Changing a nanobody against an ABC transporter substrate-binding protein

The surface this nanobody covers is mostly loop, edged by bits of helix and strand. It is rich in acidic side chains, including a run of glutamates near the start of the chain, with asparagines and a few hydrophobic residues close by. It belongs to an ABC transporter substrate-binding protein from Methanothrix sp. Every structure and binding outcome here is a computer prediction, and none comes from an experiment.

The target sequence: MIVLALLLAPALAEEEEKITITDEDGRNVAVPLDPNSIICLSPGASEVIYALGESDRIIAVTEDCDMPPTLLEKEHIGKSGGDADIEKIIELNSDLVIGKTGALFPEDMEQKLTDYRIPVLWYRLLHIDALIPMIRDLGRVLEKKDEALEMADRISGYYDTVF

The starting nanobody: QVQLVESGGGSVQPGESLRLSCQASGRSLSFLRMAWYRQAPGKQRELVARITTNGTTKYGDSAWGRFTISRDNTRNTVYLQMTSLNVEDTAVYYCNGKDQPETPGQPRFQYWGRGTQVTVSS

Backbone model:
């Protein structure tokens, strides 16, 4: 009988929620909301995540991610973004990787990470106001929109008064 | 087939306590990051608390200092201990689980319970 099942245990499973971020290389990247783990390949990324109060999500950093000093306690994945250990990133299986554009990367890094369902976002991160797009994106990804907007406004106000 | 079933909701007066339970079946909690969300009428769903597979916790602003999330992997159950409840805590509370697969490249699923009502009224 159809009603017999009474929909006994309807599957409430769904693929985890993702949002699309257009990174500063112009790529549309599907990023999971509230990612459990993040690998930072640039100090700008790790500093913003720390300032948003989310450093517990950072599982590995490049060695140049040394501010604040507590980031030195995370696993190190290479000296800088340009020499990041791709196989270690895959082994760690992070939910998200964030890097700086313009670094020399192994030719197949992005394809390899994509093959393993590890999204990567690239940002320019050249100076303090260049952090604002990443801050806003991280506010969406980490469900910290108000904190990210406040941070971006402070940076914009500082930039306008100094530059 | 993964299922999350909440229990322990009910009506209480301000200042009282409740303990919510979320029992999982079809998947070991050792592979799930677990969370409690809540949604009051006319408001957006908000994070109350989450606990990773390794036991690291995070609390939403409204829950900080008053609520405690915990997990018991042997009973496959996650708890939310709520203390010092007030009227603004009235909501449907939802259990949520996200897969933490060990093998790289596997799709990542999440699961929702049907919710349990918590009502705080003076």
């Amino acid at each position: 009988m159809i009603v017999l099942a009474l929909l006994l245990a309807p599957a409430l499973a769904e693929e985890e929620e993702k949002i699309t971020i257009t990174d500063e290389d112009g790529r549309n990247v599907a990023v999971p909301l509230d990612p459990n783990s993040i690998i930072c390949l640039s100090p700008g990324a790790s500093e913003v995540i720390y300032a948003l109060g989310e450093s517990d999500r950072i599982i590995a950093v490049t060695e140049d991610c040394d501010m604040p000093p507590t980031l030195l306690e995370k696993e190190h994945i290479g000296k800088s973004g340009g020499d990041a250990d791709i196989e270690k990133i895959i082994e760690l299986n992070s939910d998200l990787v964030i890097g700086k554009t313009g670094a020399l990367f192994p030719e197949d890094m992005e394809q390899k990470l994509t093959d393993y369902r590890i999204p990567v976002l690239w940002y320019r991160l050249l100076h303090i106001d260049a952090l604002i797009p990443m801050i806003r994106d991280l506010g969406r990804v980490l469900e910290k929109k108000d904190e990210a907007l406040e941070m971006a406004d402070r940076i914009s106000g500082y930039y306008d008064t100094v530059f | 087939q993964v299922q999350l079933v909440e229990s322990g909701g009910g009506s209480v007066q301000p200042g009282e306590s409740l303990r919510l339970s979320c029992q999982a079946s079809g998947r070991s909690l050792s592979f799930l990051r677990m969370a409690w969300y809540r949604q009051a009428p006319g408001k957006q769903r908000e994070l109350v608390a989450r606990i990773t597979t390794n036991g690291t916790t995070k609390y939403g602003d409204s829950a900080w200092g008053r609520f405690t999330i915990s997990r018991d992997n042997t009973r496959n159950t996650v708890y939310l201990q709520m203390t010092s409840l007030n009227v603004e805590d009235t909501a449907v509370y939802y259990c949520n689980g996200k897969d933490q697969p060990e093998t790289p490249g596997q799709p990542r699923f999440q699961y929702w319970g049907r919710g349990t009502q918590v009502t705080v009224s003076s």

Residues are numbered sequentially along each chain, not by an antibody scheme. At the start, CDR3 makes most of the contacts. Its P104 rests against target I90, N93 and Y116, its R108 forms a salt bridge with target D95, and the backbones of its R108 and Q110 pair with target E16 and E14. Each mutant is compared with the template, the best design so far, and its changes carry forward only if it ranks better.

The mutant P101->G/Y111->F ranks about the same as the template. Glycine loses the backbone hydrogen bond from position 101 to target N93, and binder R33 slips off target N36. F111 leans on target A13 as the tyrosine does, so the hydroxyl seems dispensable. The starting design remains the template.

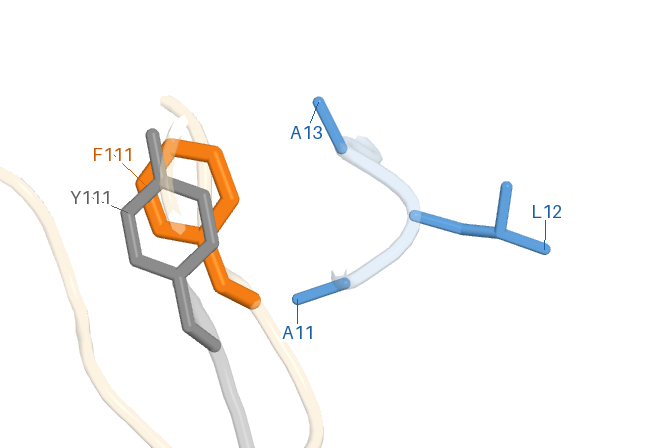
Y111->F beside target A11, L12 and A13, with the old side chain in gray, the new one in orange and target residues in blue. Dashes in these pictures mark polar contacts in a single prediction; the text goes by what most predictions agree on, which may be fewer bonds.

T56->N/G105->D is predicted to bind far worse, and the nanobody can no longer be placed reliably. In the template, T56 of CDR2 only grazes target D56, while the G105 backbone hydrogen-bonds to target Y116 and R117. Glycine allows turns that other residues strain to make, so its loss is the likelier cause, though the changes are not separated.

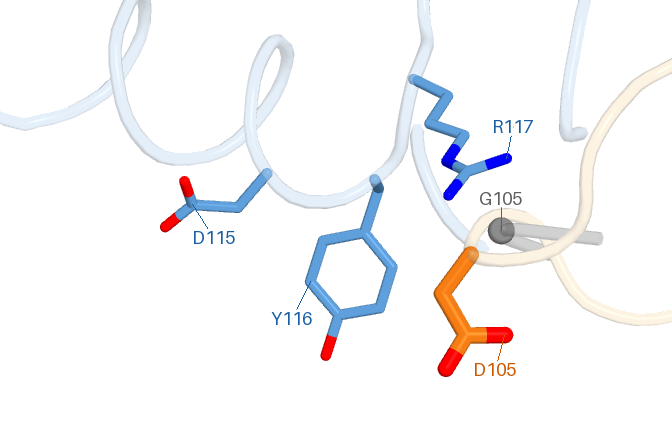
G105->D with target D115, Y116 and R117.

F109->L/Y111->R is predicted to improve binding and becomes the template. F109 lies against target E14 and E15, whereas the leucine touches A13 and E15. R111 keeps the contact with target A13, and binder K58 gains packing and a hydrogen bond with target E143. A positive charge near the glutamate run may help, but either change could be responsible.

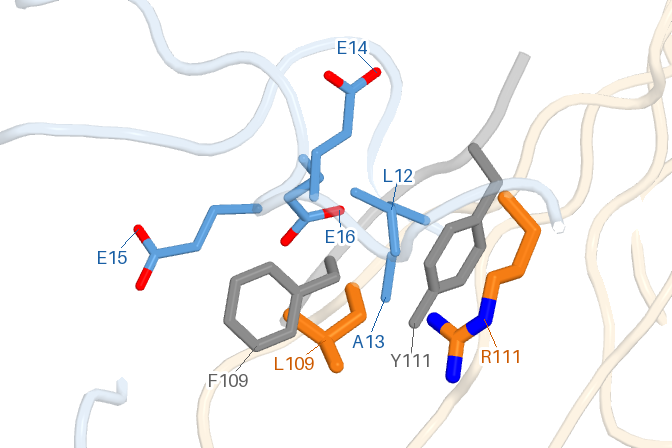
F109->L/Y111->R along target residues L12 to E16.

P101->L/P104->F ranks far worse, with no dependable model of the complex. In the template, the P101 backbone bonds to target N93, and P104 nestles against target I90, N93 and Y116. Replacing both prolines with larger residues may loosen CDR3 while crowding that patch.

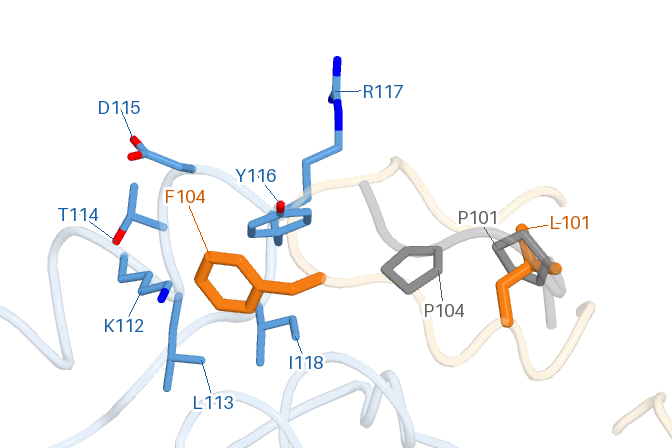
P101->L/P104->F overlaid on the template's pose, near target residues K112 to I118.

R33->T/P104->R is predicted to weaken binding sharply, leaving the nanobody's position uncertain. Threonine cannot make the salt bridge that joins R33, in CDR1, to target D34. At 104, a long charged chain replaces a compact ring on a partly hydrophobic patch. Either could do the damage.

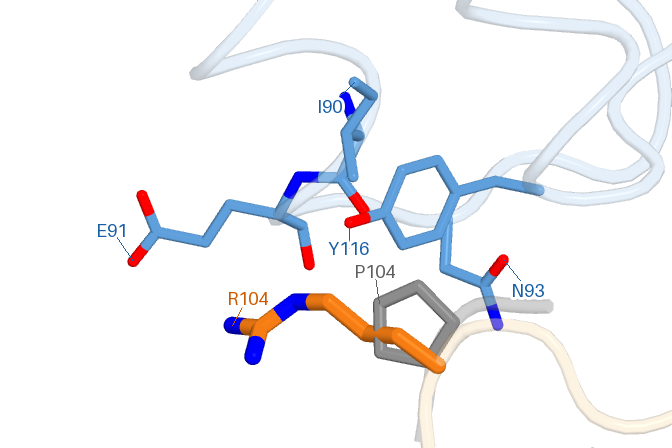
P104->R with target I90, E91, N93 and Y116.

With K98->Q/R111->K, predicted binding is essentially unchanged. K98 in CDR3 has a salt bridge to target E16 and a hydrogen bond to the target L33 backbone, while glutamine simply rests against E16. K111 stays on target A13 and bonds to the backbone of A11. Binder R50 and K58 find new salt bridges as other contacts lapse, so gains may offset losses. Neither change is kept.

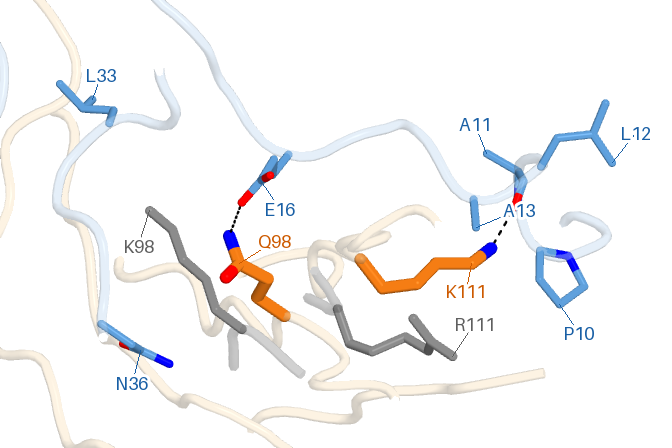
K98->Q/R111->K with target residues including A11, A13, E16 and L33.

The mutant R33->T/P104->L ranks far below the template and yields no trustworthy complex. Leucine is a closer chemical match than arginine for target I90 and Y116, yet it brings no rescue. Proline's shape may matter more than hydrophobicity, although the shared R33->T change clouds the comparison.

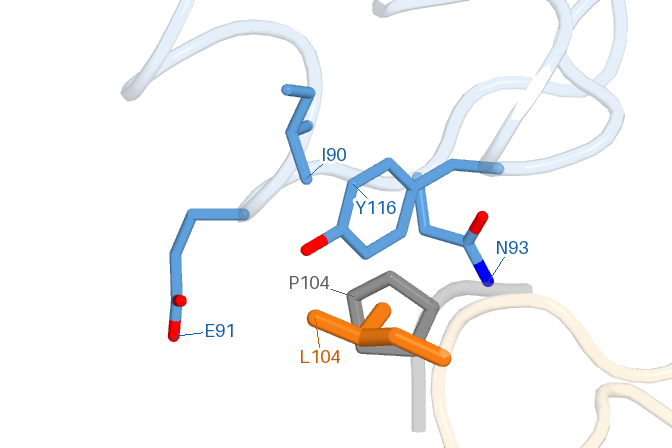
P104->L beside target I90, E91, N93 and Y116.

P104->T/Q106->Y is predicted to impair binding severely, and no clear binding mode emerges. Binder R33 is intact here, and Q106 only brushes target R117 in the template. Suspicion therefore falls on the loss of P104, which probably both shapes the loop and fits the target surface, even though it is not changed alone.

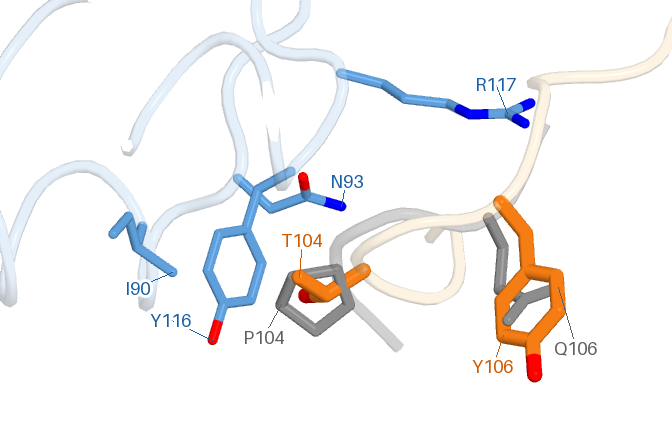
P104->T/Q106->Y with target I90, N93, Y116 and R117.

Q110->K/R111->P is predicted to bind much worse, with a complex too uncertain to read. The template's Q110 hydrogen-bonds to target E14 through both backbone and side chain, and R111 touches target A13. Lysine might seem suited to these acidic surroundings, but the neighboring proline restricts the backbone and could upset its pairing with the target strand.

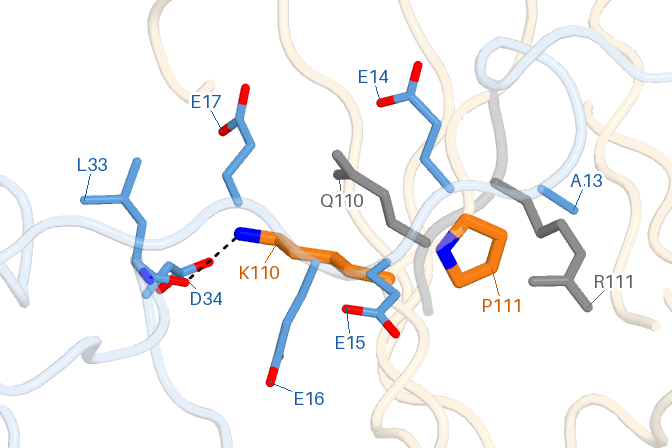
Q110->K/R111->P beside target A13 to E17, L33 and D34.

R33->H/R50->Q ranks far worse and has no settled position on the target. Both template arginines form salt bridges with target D34, and R50, in CDR2, also reaches target E54. Removing them together probably costs more attraction than is recovered by easing the repulsion between binder R50 and target R57.

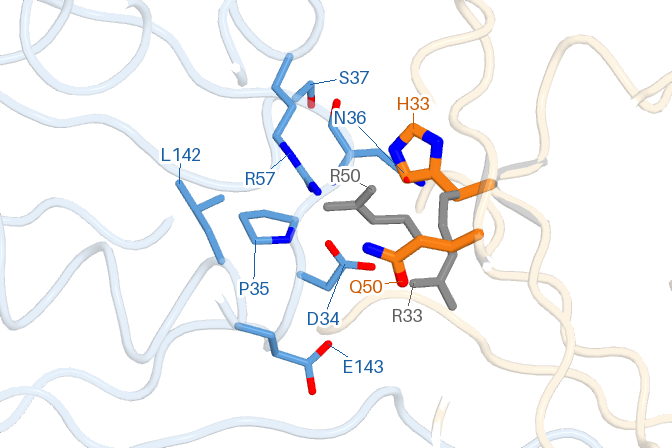
R33->H/R50->Q overlaid on the template's pose, with target residues including D34, N36, R57 and E143.

For R33->L/P107->G, the prediction is much weaker binding, with no reliable contacts to inspect. Leucine gives up the salt bridge to target D34, and glycine removes the ring that lies against target R117. Swapping the most constrained residue for the most flexible may unsettle CDR3, but the blame cannot be divided.

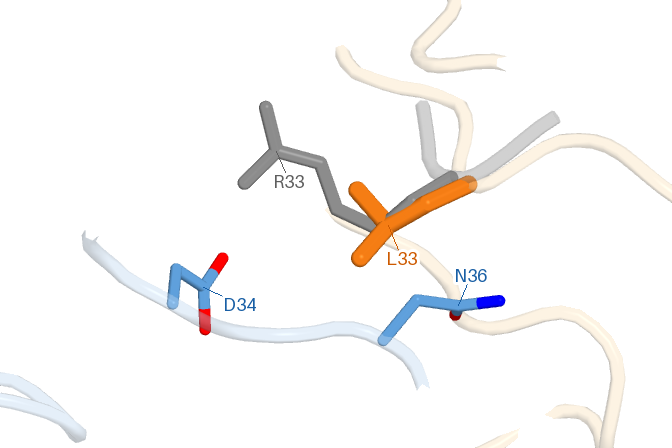
R33->L next to target D34 and N36.

P101->K/L109->P is predicted to weaken binding greatly, and the nanobody's placement becomes unclear. In the template, P101 bonds to target N93 through its backbone, and L109 touches target A13 and E15. Position 109 sits between the binder residues that pair with the target backbone, so a proline there plausibly distorts the pairing. The lysine may contribute too.

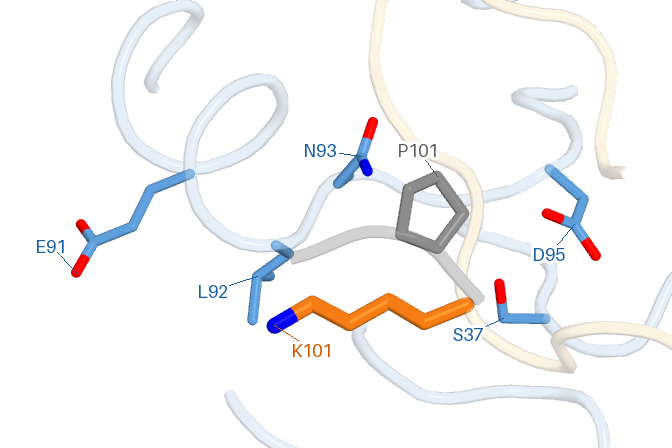
P101->K overlaid on the template's pose, with target S37, E91, L92, N93 and D95.

R33->Y/R111->T ranks level with the template, which stays in place. Tyrosine loses the salt bridge to target D34 but still lies against N36. T111 hardly reaches target A13, while binder L109 picks up contact with target E14. A positive charge at 33 thus appears optional, at least while binder R50 is present, and the charge at 111 does not look essential either.

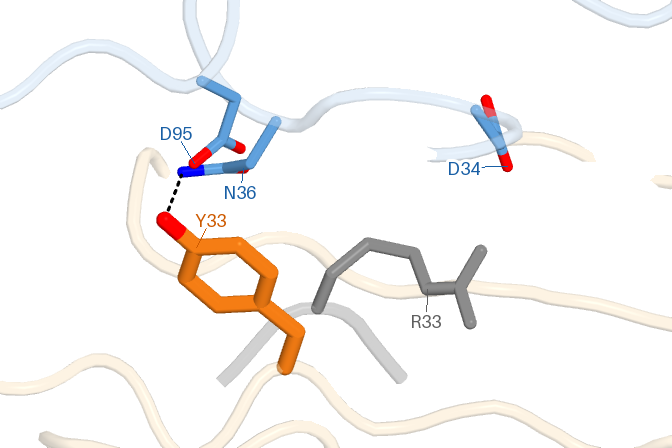
R33->Y with target D34, N36 and D95.

G105->R/R108->K ranks far worse, and the two proteins have no convincing arrangement. In the template, R108 is a hub of CDR3, forming a salt bridge with target D95 and hydrogen bonds with target N93, S94 and E16. Lysine keeps the charge but lacks the broad guanidinium group that lets arginine serve several partners at once. The mutant also gives up the glycine whose backbone bonds to target Y116 and R117, so either loss could explain the result.

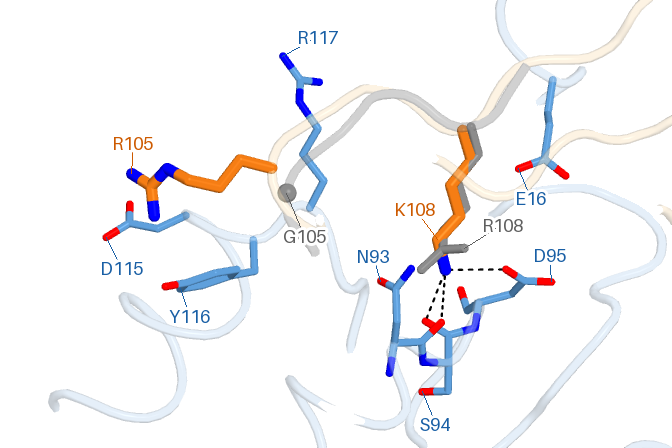
G105->R/R108->K with target residues including E16, N93, D95, Y116 and R117.

R33->M/Q110->V is predicted to strengthen binding, and both changes join the template. Methionine trades the salt bridge to target D34 for packing against D34 and N36. Valine drops the side-chain hydrogen bond to target E14 but keeps the backbone one, along with the contact to target E16. Its branched side chain favors an extended backbone, which may steady the pairing with the target strand. In CDR2, T53 gains hydrogen bonds and packing with target N36, while K58 lets go of target L142 and E143. The gain cannot be assigned to one change.

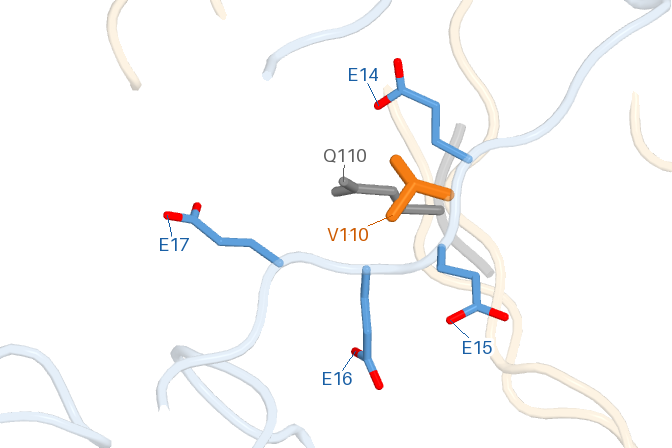
Q110->V along target E14, E15, E16 and E17.

The mutant M33->S/T53->Q is predicted to bind far worse. Serine hydrogen-bonds to target N36 but loses methionine's packing on D34 and N36. Glutamine at 53 scarcely meets target N36, where the threonine bonds through both backbone and side chain. A new contact between binder T56 and target D56 does not make up the difference, which suggests that the thinner coverage around target N36 is costly.

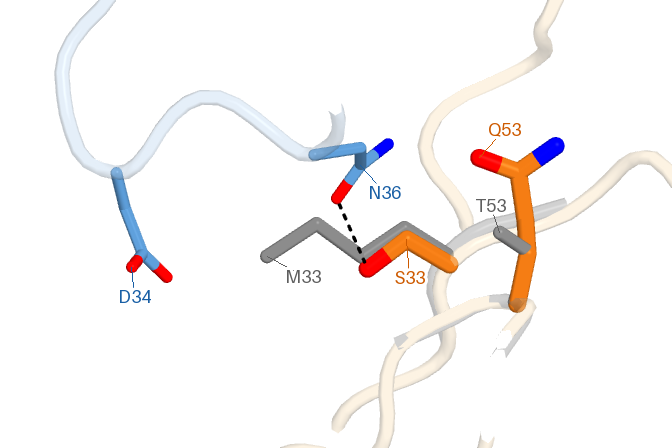
M33->S/T53->Q beside target D34 and N36.

R50->Y/V110->F is predicted to impair binding heavily, with no credible docking left. Tyrosine removes the template's remaining salt bridge to target D34, and phenylalanine puts a bulky ring where the small valine rests on target E16. Both mutants that replace R50 rank far worse, which hints that its charge matters, although each carries a second change.

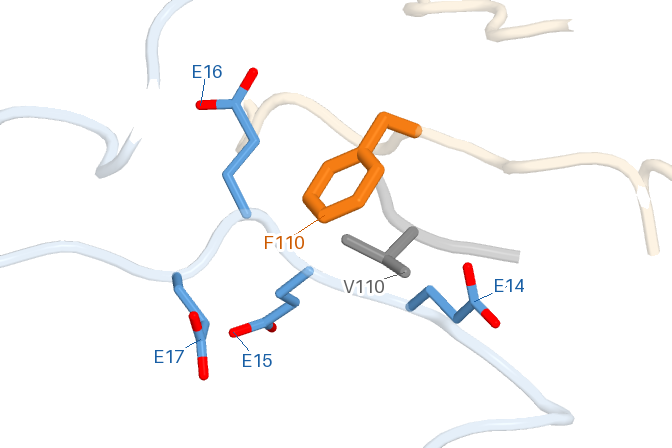
V110->F with target E14, E15, E16 and E17.

N54->G/Q100->R ranks better and becomes the template. In CDR3, Q100 hydrogen-bonds to the backbone of target N93, whereas the longer arginine lies against target I59 and N93 and bonds to the backbone of L92. In CDR2, glycine gives up the bond from N54 to the backbone of target D56, but binder T52 and T56 gain hydrogen bonds to that same residue. Binder T53 leaves target N36, and the backbone of binder F31 bonds to it instead. The arginine's reach and a more pliable CDR2 are both plausible sources of the gain.

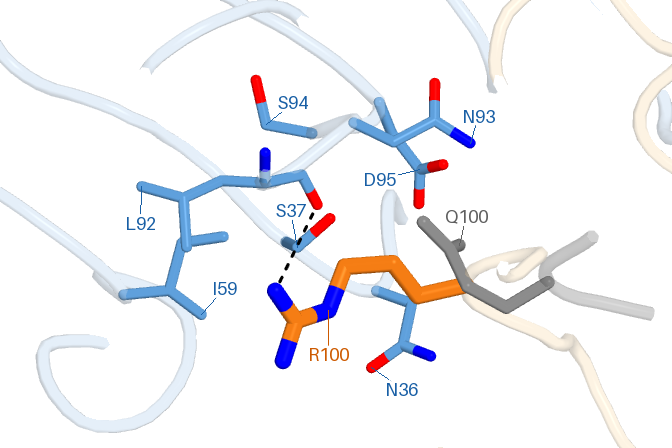
Q100->R among target residues including N36, I59, L92, N93 and D95.

This last template is the best design overall. It carries R33->M/N54->G/Q100->R/F109->L/Q110->V/Y111->R, ranks far better than the starting nanobody, and has a confidently predicted interface.

The final nanobody: QVQLVESGGGSVQPGESLRLSCQASGRSLSFLMMAWYRQAPGKQRELVARITTGGTTKYGDSAWGRFTISRDNTRNTVYLQMTSLNVEDTAVYYCNGKDRPETPGQPRLVRWGRGTQVTVSS

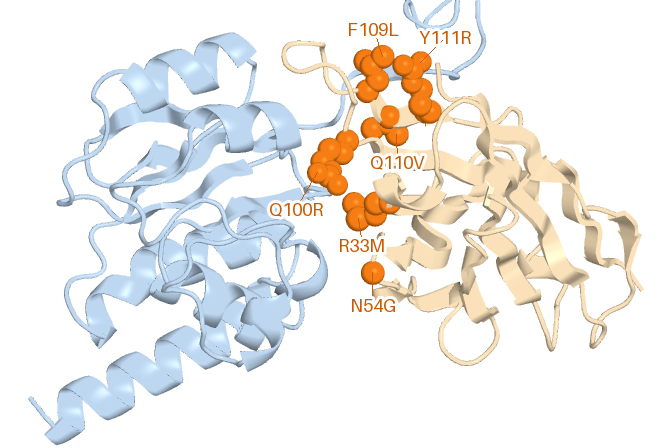
The whole final complex, with the target in pale blue, the nanobody in pale orange and the side chains that differ from the start as orange spheres.

Against this target, the predictions favor a binder whose CDR3 keeps its shape and carries most of the interface. That means proline at 104 against target I90, N93 and Y116, glycine at 105 for backbone bonds to target Y116 and R117, and arginine at 108 for target D95 and its neighbors. Positions 109 to 111 run along the target strand from A13 to E15, where leucine, valine and arginine make the best-ranked combination, though 111 accepts several side chains. Arginine at 100 adds reach toward target I59 and L92.

Outside CDR3, the predictions favor arginine at 50 facing target D34, a sizable side chain such as methionine at 33 to cover target N36, and threonines at 52 and 56 bonding to target D56, with glycine at 54 between them. They argue against replacing binder P104, G105, R108 or R50, putting proline into the stretch that pairs with the target strand, and shrinking position 33 to serine or threonine. Because every mutant carries two changes, each of these preferences is an inference from pairs.